A binder for this site must satisfy a mixed surface, where aromatic and methionine side chains that favor burial lie among charged and polar groups that need partners, mostly on loops. The target is an isochorismatase-like domain-containing protein from unclassified Candidatus Epulonipiscium.

Target sequence: MKEALLVIDPQVDYLSYGKYPLWNIDTTLKNIETAIRRALKNEVPVILTQHVAQPEEHSRNYPFIAGTDGVELVGEVLDLIENPIILTKEFRNAFFQTTLEEVLTNLQITNLIVAGMMTHSCIIATITSGTAQKYNISVISDCCTSMTEEIHLNALEQIKDLKNVDLIKLSEF

The starting minibinder, 64 residues long: MLNESEEEKRERILDIFMFEYEQVLNENDEEQKKFYKKVLEKRGIVLDEEELKYYFEEFKKLFQ

Predicted structure:
């Protein structure tokens, strides 16, 4: 069994002062930082995704516009990892048109531990993708969030129904 | 020329809806569809009524 920690879109625009502030983001990011520290201590590879929106395709108020401060990975997360694996993506599914599957194959990963934002969007799109079915998946529920508590909790209920996915708490990681 | 797959188009449209959703989450479905139609047109995506209904229903499935 070989694990990797996938942290989806820990980016500045999700912060309270960003273009798309999320519910419970400060606590969620602190939990993500804890998950990363545990992964590093246990020599579990950590992979970050960075969602990038092209400015010609989206309005100025759209989050993660290329070239803005908002697209950048949160410094507190990035600073934990000396040589981070960072994959840029333009779609919700982190496998789609990225090198994620190649990276996981090269690291011989069988178990994918998922954290990040947003619970109902990129998280679900990634773990329900066809490529994701190759892995045993755990989602760290208190390392994920969405724009409201209700949306986040509804997404967790959907995840509970997935056969190849376990919902866990940070305390279990 | 322009060879966006149906999957790519679907994902792009739903991604746009998702990031705009907070602006209209308290509106009824008809007002949400009107808003999304305008948002898509600003980005050069023109949908007829049947296409808009399709993508809107696909979007709503994400919250079921």
């Amino acid at each position: 069994m070989k694990e990797a920690l996938l942290v989806i879109d820990p980016q500045v625009d999700y912060l309270s002062y960003g273009k798309y502030p999320l519910w419970n983001i400060d606590t969620t990011l602190k939990n993500i930082e804890t998950a990363i520290r545990r992964a590093l201590k246990n020599e579990v590879p950590v992979i970050l995704t960075q969602h990038v929106a092209q400015p010609e395709e989206h309005s100025r108020n759209y989050p993660f516009i290329a070239g803005t401060d908002g697209v950048e990975l949160v410094g507190e997360v990035l600073d934990l990892i000396e040589n981070p694996i960072i994959l840029t993506k333009e779609f919700r599914n982190a496998f789609f048109q990225t090198t994620l599957e190649e990276v996981l194959t090269n690291l011989q990963i069988t178990n994918l531990i998922v954290a990040g934002m947003m619970t109902h969007s990129c998280i679900i799109a990634t773990i329900t993708s066809g490529t994701a079915q190759k892995y045993n998946i755990s989602v760290i529920s208190d390392c994920c969030t969405s724009m409201t508590e209700e949306i986040h909790l509804n997404a967790l209920e959907q995840i509970k129904d997935l056969k190849n996915v376990d919902l866990i708490k940070l305390s279990e990681f | 020329m322009l060879n966006e797959s149906e999957e790519e188009k679907r994902e792009r449209i739903l991604d746009i809806f998702m990031f705009e959703y907070e602006q209209v989450l308290n509106e009824n479905d008809e007002e949400q569809k009107k808003f999304y139609k305008k948002v898509l047109e600003k980005r050069g995506i023109v949908l007829d009524e049947e296409e808009l209904k399709y993508y809107f229903e696909e979007f709503k499935k994400l919250f079921q």

All structures here are computed, and every effect comes from comparing predicted interfaces, with nothing measured. Substitutions are always in the binder and are made on the current lead, the best design so far. At first that is the starting design, which has no reliable predicted placement on the target.

Would lysine in place of Arg12, with asparagine in place of Gln64, be expected to raise or lower binding?

Prediction: Raise it, most likely. The binder now takes a definite position, with Lys12 in its first helix forming a salt bridge to target Glu56 and terminal Asn64 grazing target Gln158. Neither substitution can be credited alone, and both are carried forward.

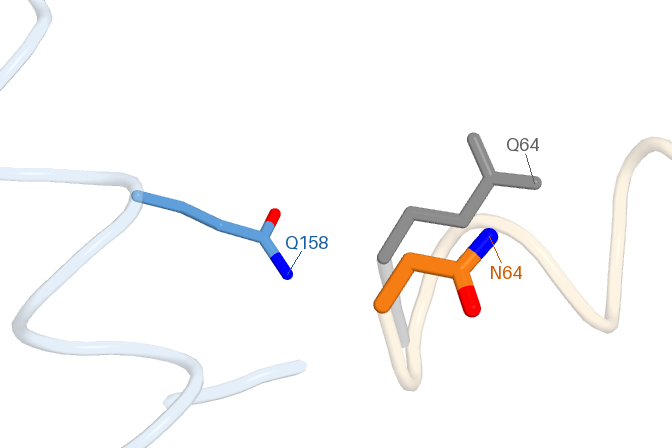
Asparagine in place of Gln64 near target Gln158, with the old side chain gray, the new one orange and target residues blue. Throughout, dashed lines are the polar contacts of just the one model drawn; the text follows the consensus of the predictions, so the two can differ.

How is the favorability of binding affected by aspartate in place of Asn64?

Prediction: It falls sharply, and Asn64 stays. Asparagine only brushes target Gln158, yet with aspartate the whole placement becomes uncertain. Extra negative charge at the chain's end may be unwelcome, though so faint a contact explains little.

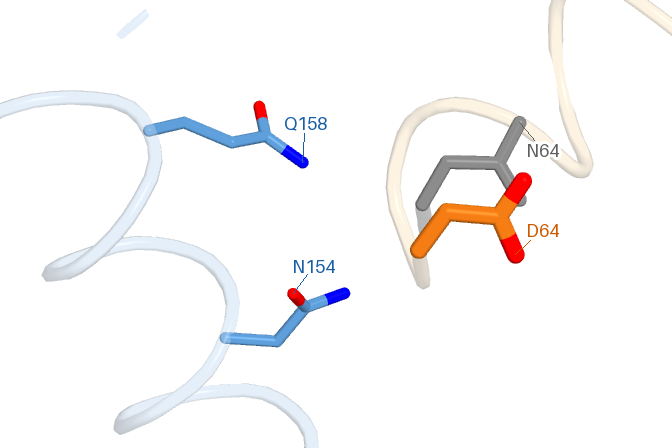
Aspartate in place of Asn64, near target Asn154 and Gln158.

With histidine in place of Glu4 and serine in place of Tyr21, how does the design compare with the current lead?

Prediction: It binds worse and is set aside. In the lead's first helix, Glu4 rests on target Phe96 and hydrogen-bonds to target Gln97, while Tyr21 lies against target Met147. The variant finds no dependable position, and either loss could be responsible.

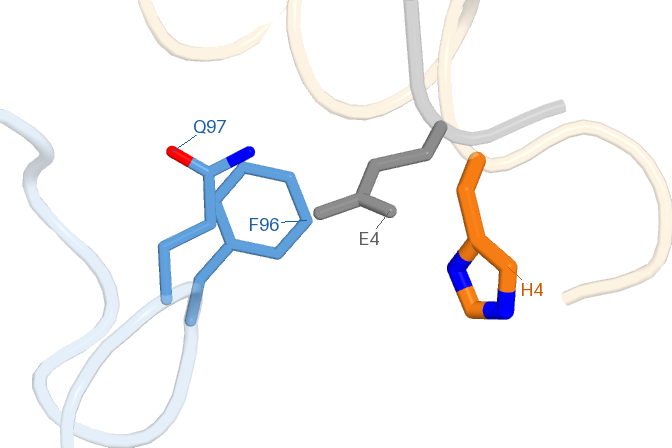
Histidine in place of Glu4, near target Phe96 and Gln97.

Does threonine in place of Met18 gain or lose affinity?

Prediction: It gains affinity and joins the lead. This first-helix position keeps its backbone hydrogen bond to target Tyr20 and trades packing against target Met118 for a hydrogen bond to target Ser121. Binder Phe19 now reaches Met118, binder Asp15 bonds to target Tyr62, and binder Glu11 takes over from Glu4 against target Phe96. The smaller side chain may let the helix settle differently.

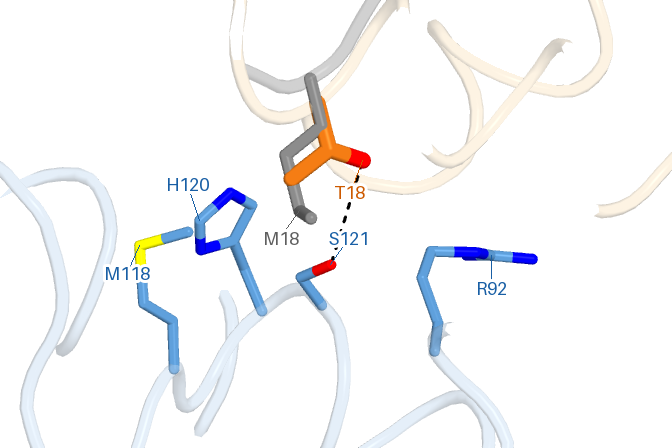
Threonine in place of Met18, near target Met118, His120 and Ser121.

Would tryptophan in place of Glu20 be expected to raise or lower binding?

Prediction: Lower it greatly, so Glu20 stays. From the first helix, glutamate hydrogen-bonds to the backbone and side chain of target Ser59 and leans on target Tyr62. A bulky indole cannot accept those bonds, which may be why no convincing complex emerges.

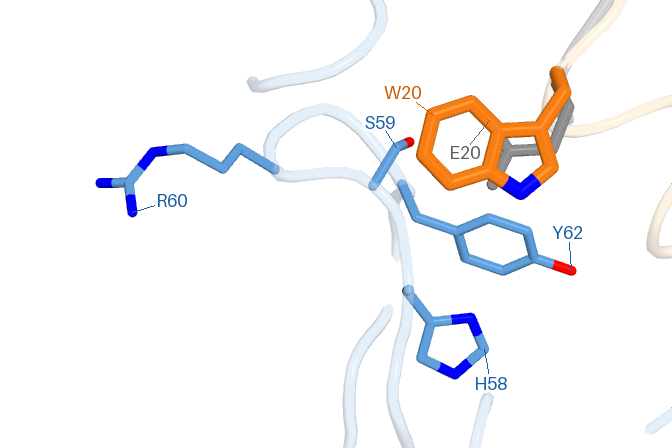
Tryptophan in place of Glu20, overlaid on the lead's pose near target Ser59 and Tyr62.

How does glutamine in place of Glu7 affect the favorability of binding?

Prediction: It is about the same, and the lead keeps Glu7. Both side chains lie against target Phe96 from the first helix, suggesting that this contact does not need the charge.

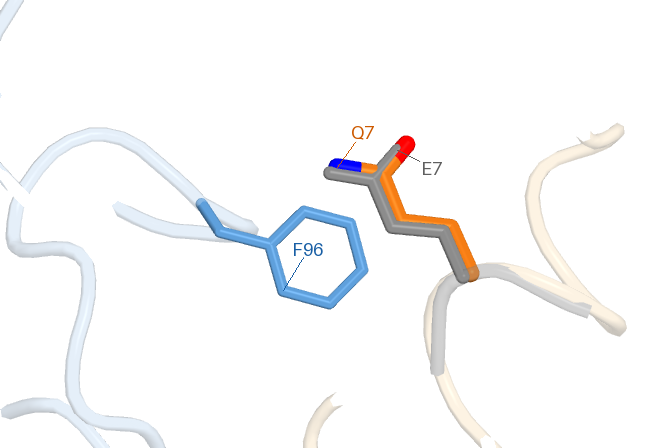
Glutamine in place of Glu7, beside target Phe96.

Given arginine in place of Lys12 and tyrosine in place of Phe19, how does the design compare with the current lead?

Prediction: It binds worse, and neither is kept. Lys12 by now only grazes target Glu56 and Phe91, whereas arginine packs against Phe91. Tyr19, also in the first helix, retains phenylalanine's contacts and adds packing and a hydrogen bond with target Tyr14. Binder Glu11 leaves target Phe96, but the contacts do not clearly explain the decline.

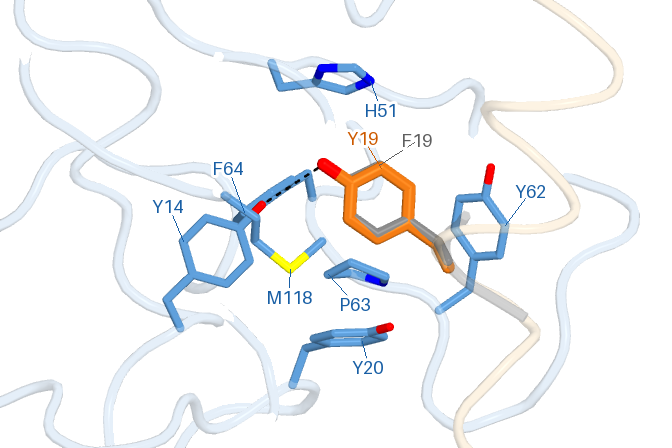
Tyrosine in place of Phe19, among target Tyr14, Tyr20, Tyr62 and Phe64.

Is affinity gained or lost with arginine in place of Asp15?

Prediction: Much is lost, and the design is dropped. Aspartate, in the first helix, hydrogen-bonds to target His51 and Tyr62, while arginine leaves the binder without a settled position. A long, positive hydrogen-bond donor probably suits this spot near target Arg92 poorly.

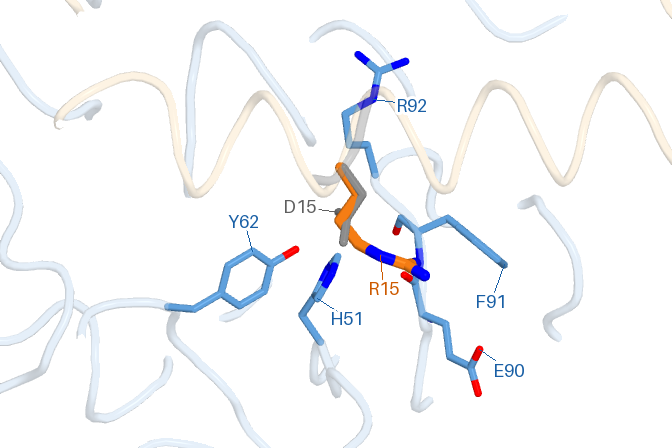
Arginine in place of Asp15, overlaid on the lead's pose near target His51, Tyr62 and Arg92.

Should isoleucine in place of Phe19 raise or lower binding?

Prediction: Lower it steeply, so Phe19 remains. Its ring nestles among target Tyr20, His51, Tyr62, Pro63, Phe64 and Met118. With isoleucine the binder cannot be placed reliably, suggesting that this aromatic pocket needs more than hydrophobicity.

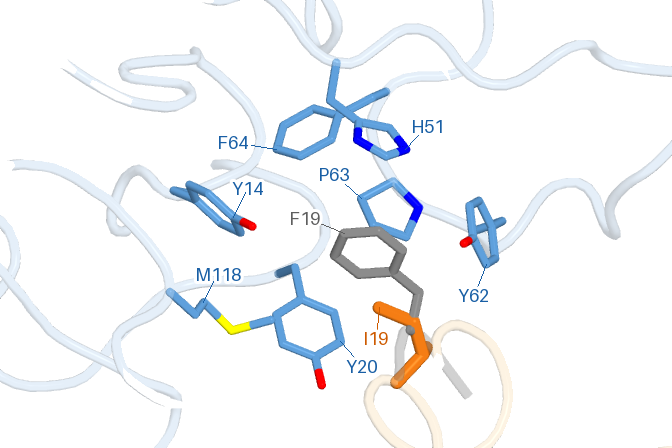
Isoleucine in place of Phe19, among target Tyr20, Tyr62, Phe64 and Met118.

What happens to the favorability of binding with leucine in place of Glu20 and asparagine in place of Phe63?

Prediction: It drops sharply, and both are discarded. Leucine cannot make Glu20's hydrogen bonds to target Ser59, and asparagine removes a third-helix ring that rests on target His120 and Ile151. Either could account for the now uncertain placement.

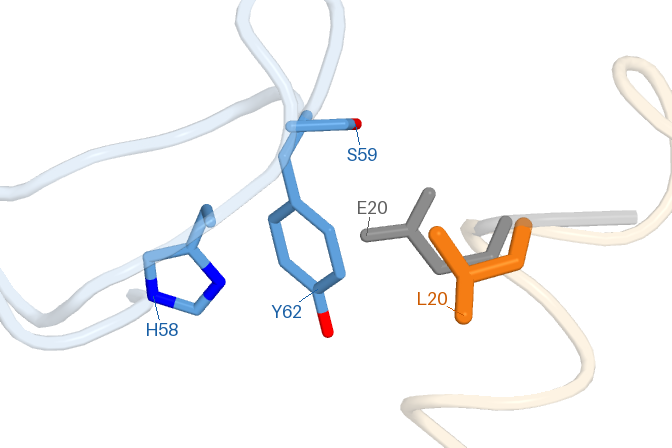
Leucine in place of Glu20, overlaid on the lead's pose near target His58, Ser59 and Tyr62.

With threonine in place of Asp48 and isoleucine in place of Phe63, how does the design fare against the current lead?

Prediction: It binds better, and both are carried forward. Loop position 48 has no lasting target contact either way, and Ile63 covers target His120 and Ile151 as phenylalanine does. Binder Glu11 moves from target Phe96 to target Arg92, bonding to its backbone, while binder Glu4 returns to Phe96. Binder Asp15 loses its bond to target Tyr62, and binder Phe19 leaves target His51. The two substitutions' shares cannot be separated.

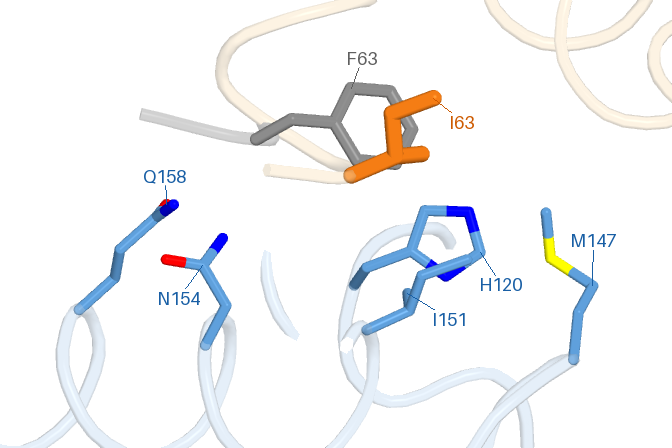
Isoleucine in place of Phe63, near target His120 and Ile151.

Does glutamate in place of Asp15 gain or lose affinity?

Prediction: It gains a great deal and enters the lead. Aspartate bonds to target His51 and lies against target Arg92. Glutamate instead packs against His51 and hydrogen-bonds to both it and target Tyr62. The extra methylene probably lets the same charge reach both partners comfortably.

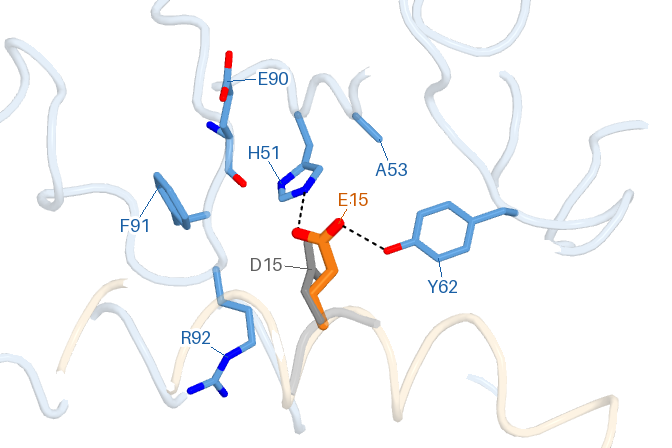
Glutamate in place of Asp15, near target His51, Tyr62 and Arg92.

Would asparagine in place of Gln23, with glycine in place of Leu62, raise or lower binding?

Prediction: Lower it greatly, so neither is kept. First-helix position 23 exchanges packing against target Ser59 for a hydrogen bond to target Asn61. Third-helix position 62 loses its backbone bond to target Asn154 and only skims target His120 and Gln158. Despite some new contacts elsewhere, binder Glu7 and Glu11 lose their holds on target Asn93 and Arg92, respectively. Flexible glycine may loosen the helix end.

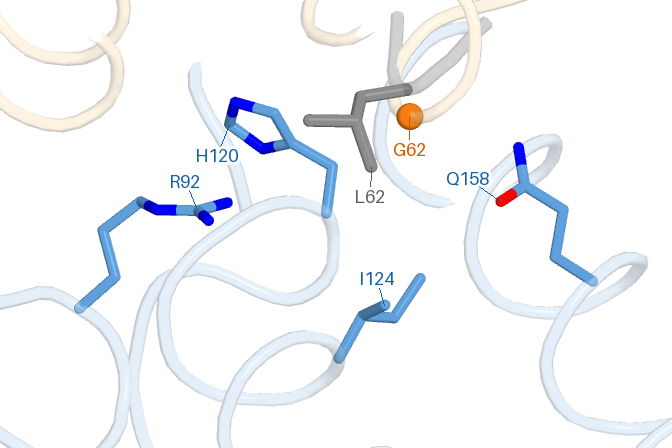
Glycine in place of Leu62, near target His120 and Gln158.

How is the favorability of binding affected by methionine in place of Phe19?

Prediction: It goes down, and Phe19 stays. Methionine keeps most pocket contacts but misses target Phe64, and binder Gln23 leaves target Ser59. Added packing by binder Glu15, Thr18 and Tyr21 does not compensate. A flexible chain seems only a partial stand-in for the ring.

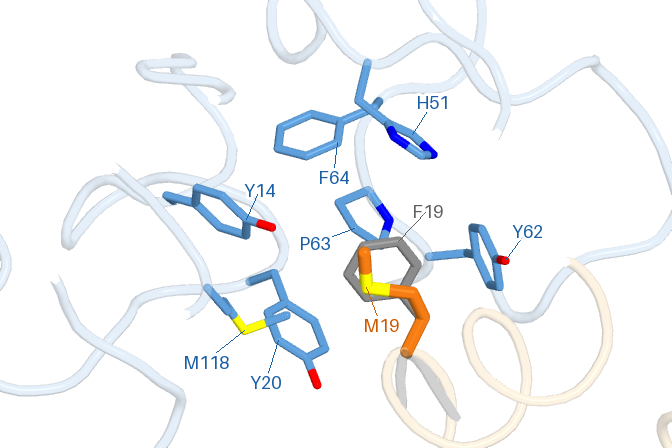
Methionine in place of Phe19, among target Tyr20, Tyr62, Phe64 and Met118.

With lysine in place of Gln23, how does the design compare with the current lead?

Prediction: It binds worse and is set aside. Glutamine rests on target Ser59, which lysine hardly meets, and binder Glu20 loses its bond to the Ser59 backbone and its packing against target Tyr62. Lysine may disturb its neighbor's hold on this loop.

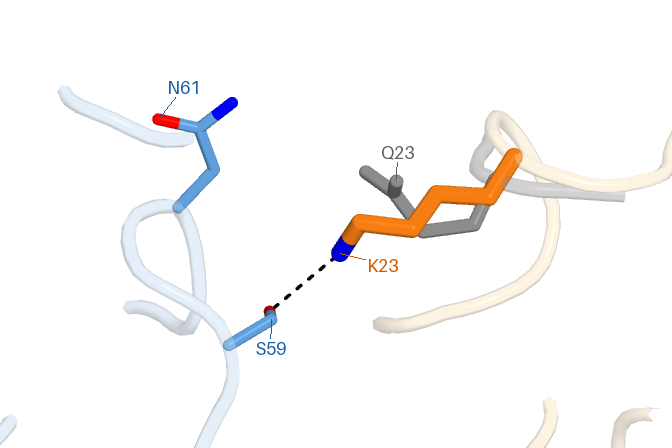
Lysine in place of Gln23, near target Ser59 and Asn61.

Is affinity gained or lost with serine in place of Glu8 and histidine in place of Leu62?

Prediction: Much is lost, and the lead stands. In the first helix, Ser8 keeps target Phe96, gives up target Phe91 and bonds to target Gln97. His62 trades the backbone bond to target Asn154 for packing against target His120, Ile124 and Gln158, plus a bond to Gln158. Binder Glu7 and Glu11 again release target Asn93 and Arg92, which may outweigh all the new contacts.

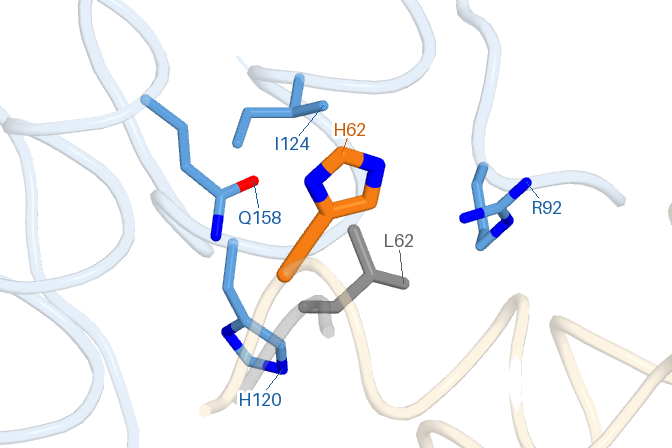
Histidine in place of Leu62, near target His120, Ile124 and Gln158.

Would threonine in place of Gln23, with glycine in place of Leu62, be expected to raise or lower binding?

Prediction: Lower it greatly, and neither is adopted. The lead's contacts from these positions to target Ser59 and Asn154 give way to an uncertain placement. Every design replacing Leu62 fares far worse, though none tests that change alone.

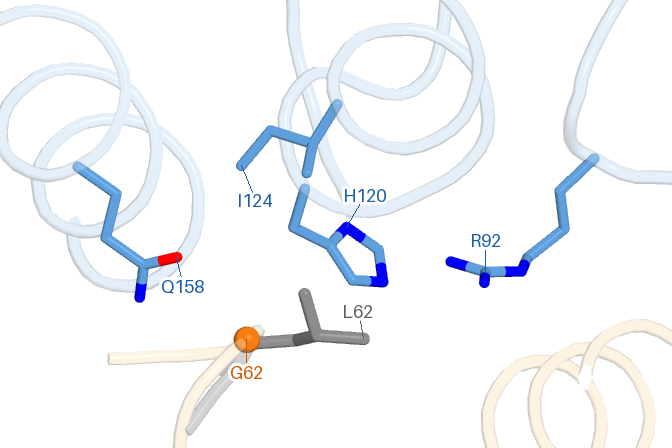
Glycine in place of Leu62, overlaid on the lead's pose near target His120 and Gln158.

The best design carries Lys12, Glu15, Thr18, Thr48, Ile63 and Asn64, and is predicted to bind far better than the start, with a well-defined interface.

Its sequence: MLNESEEEKREKILEIFTFEYEQVLNENDEEQKKFYKKVLEKRGIVLTEEELKYYFEEFKKLIN

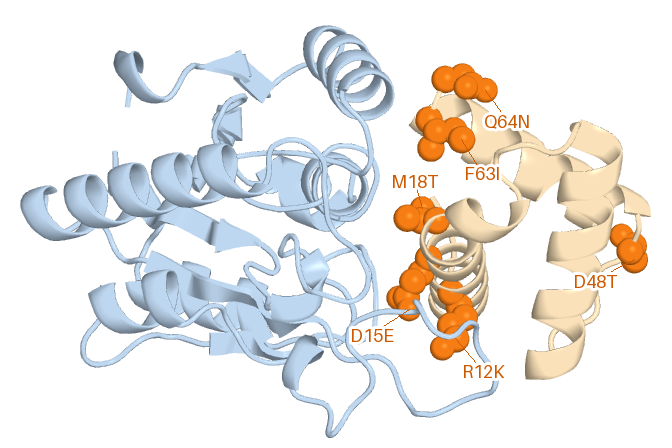
The final complex, with the target pale blue, the binder pale orange and side chains that differ from the start as orange spheres.

The predictions favor an interface carried by the binder's first helix. Position 15 wants glutamate, long enough to reach target His51 and Tyr62, and position 18 prefers small, polar threonine to methionine. Position 19 wants phenylalanine in the aromatic pocket. Binder Glu20 and Gln23 hold the loop at target Ser59, while binder Glu7 and Glu11 engage target Asn93 and Arg92, and binder Lys12 and Arg43 pair with target Glu56.

At the binder's far end, the favored arrangement has hydrophobic Ile63 against target His120 and Ile151, the Leu62 backbone bonded to target Asn154, and a neutral side chain at 64. The predictions argue against arginine at 15, nonaromatic replacements at 19, tryptophan at 20, lysine at 23 and aspartate at 64, and, less certainly, against replacing Leu62.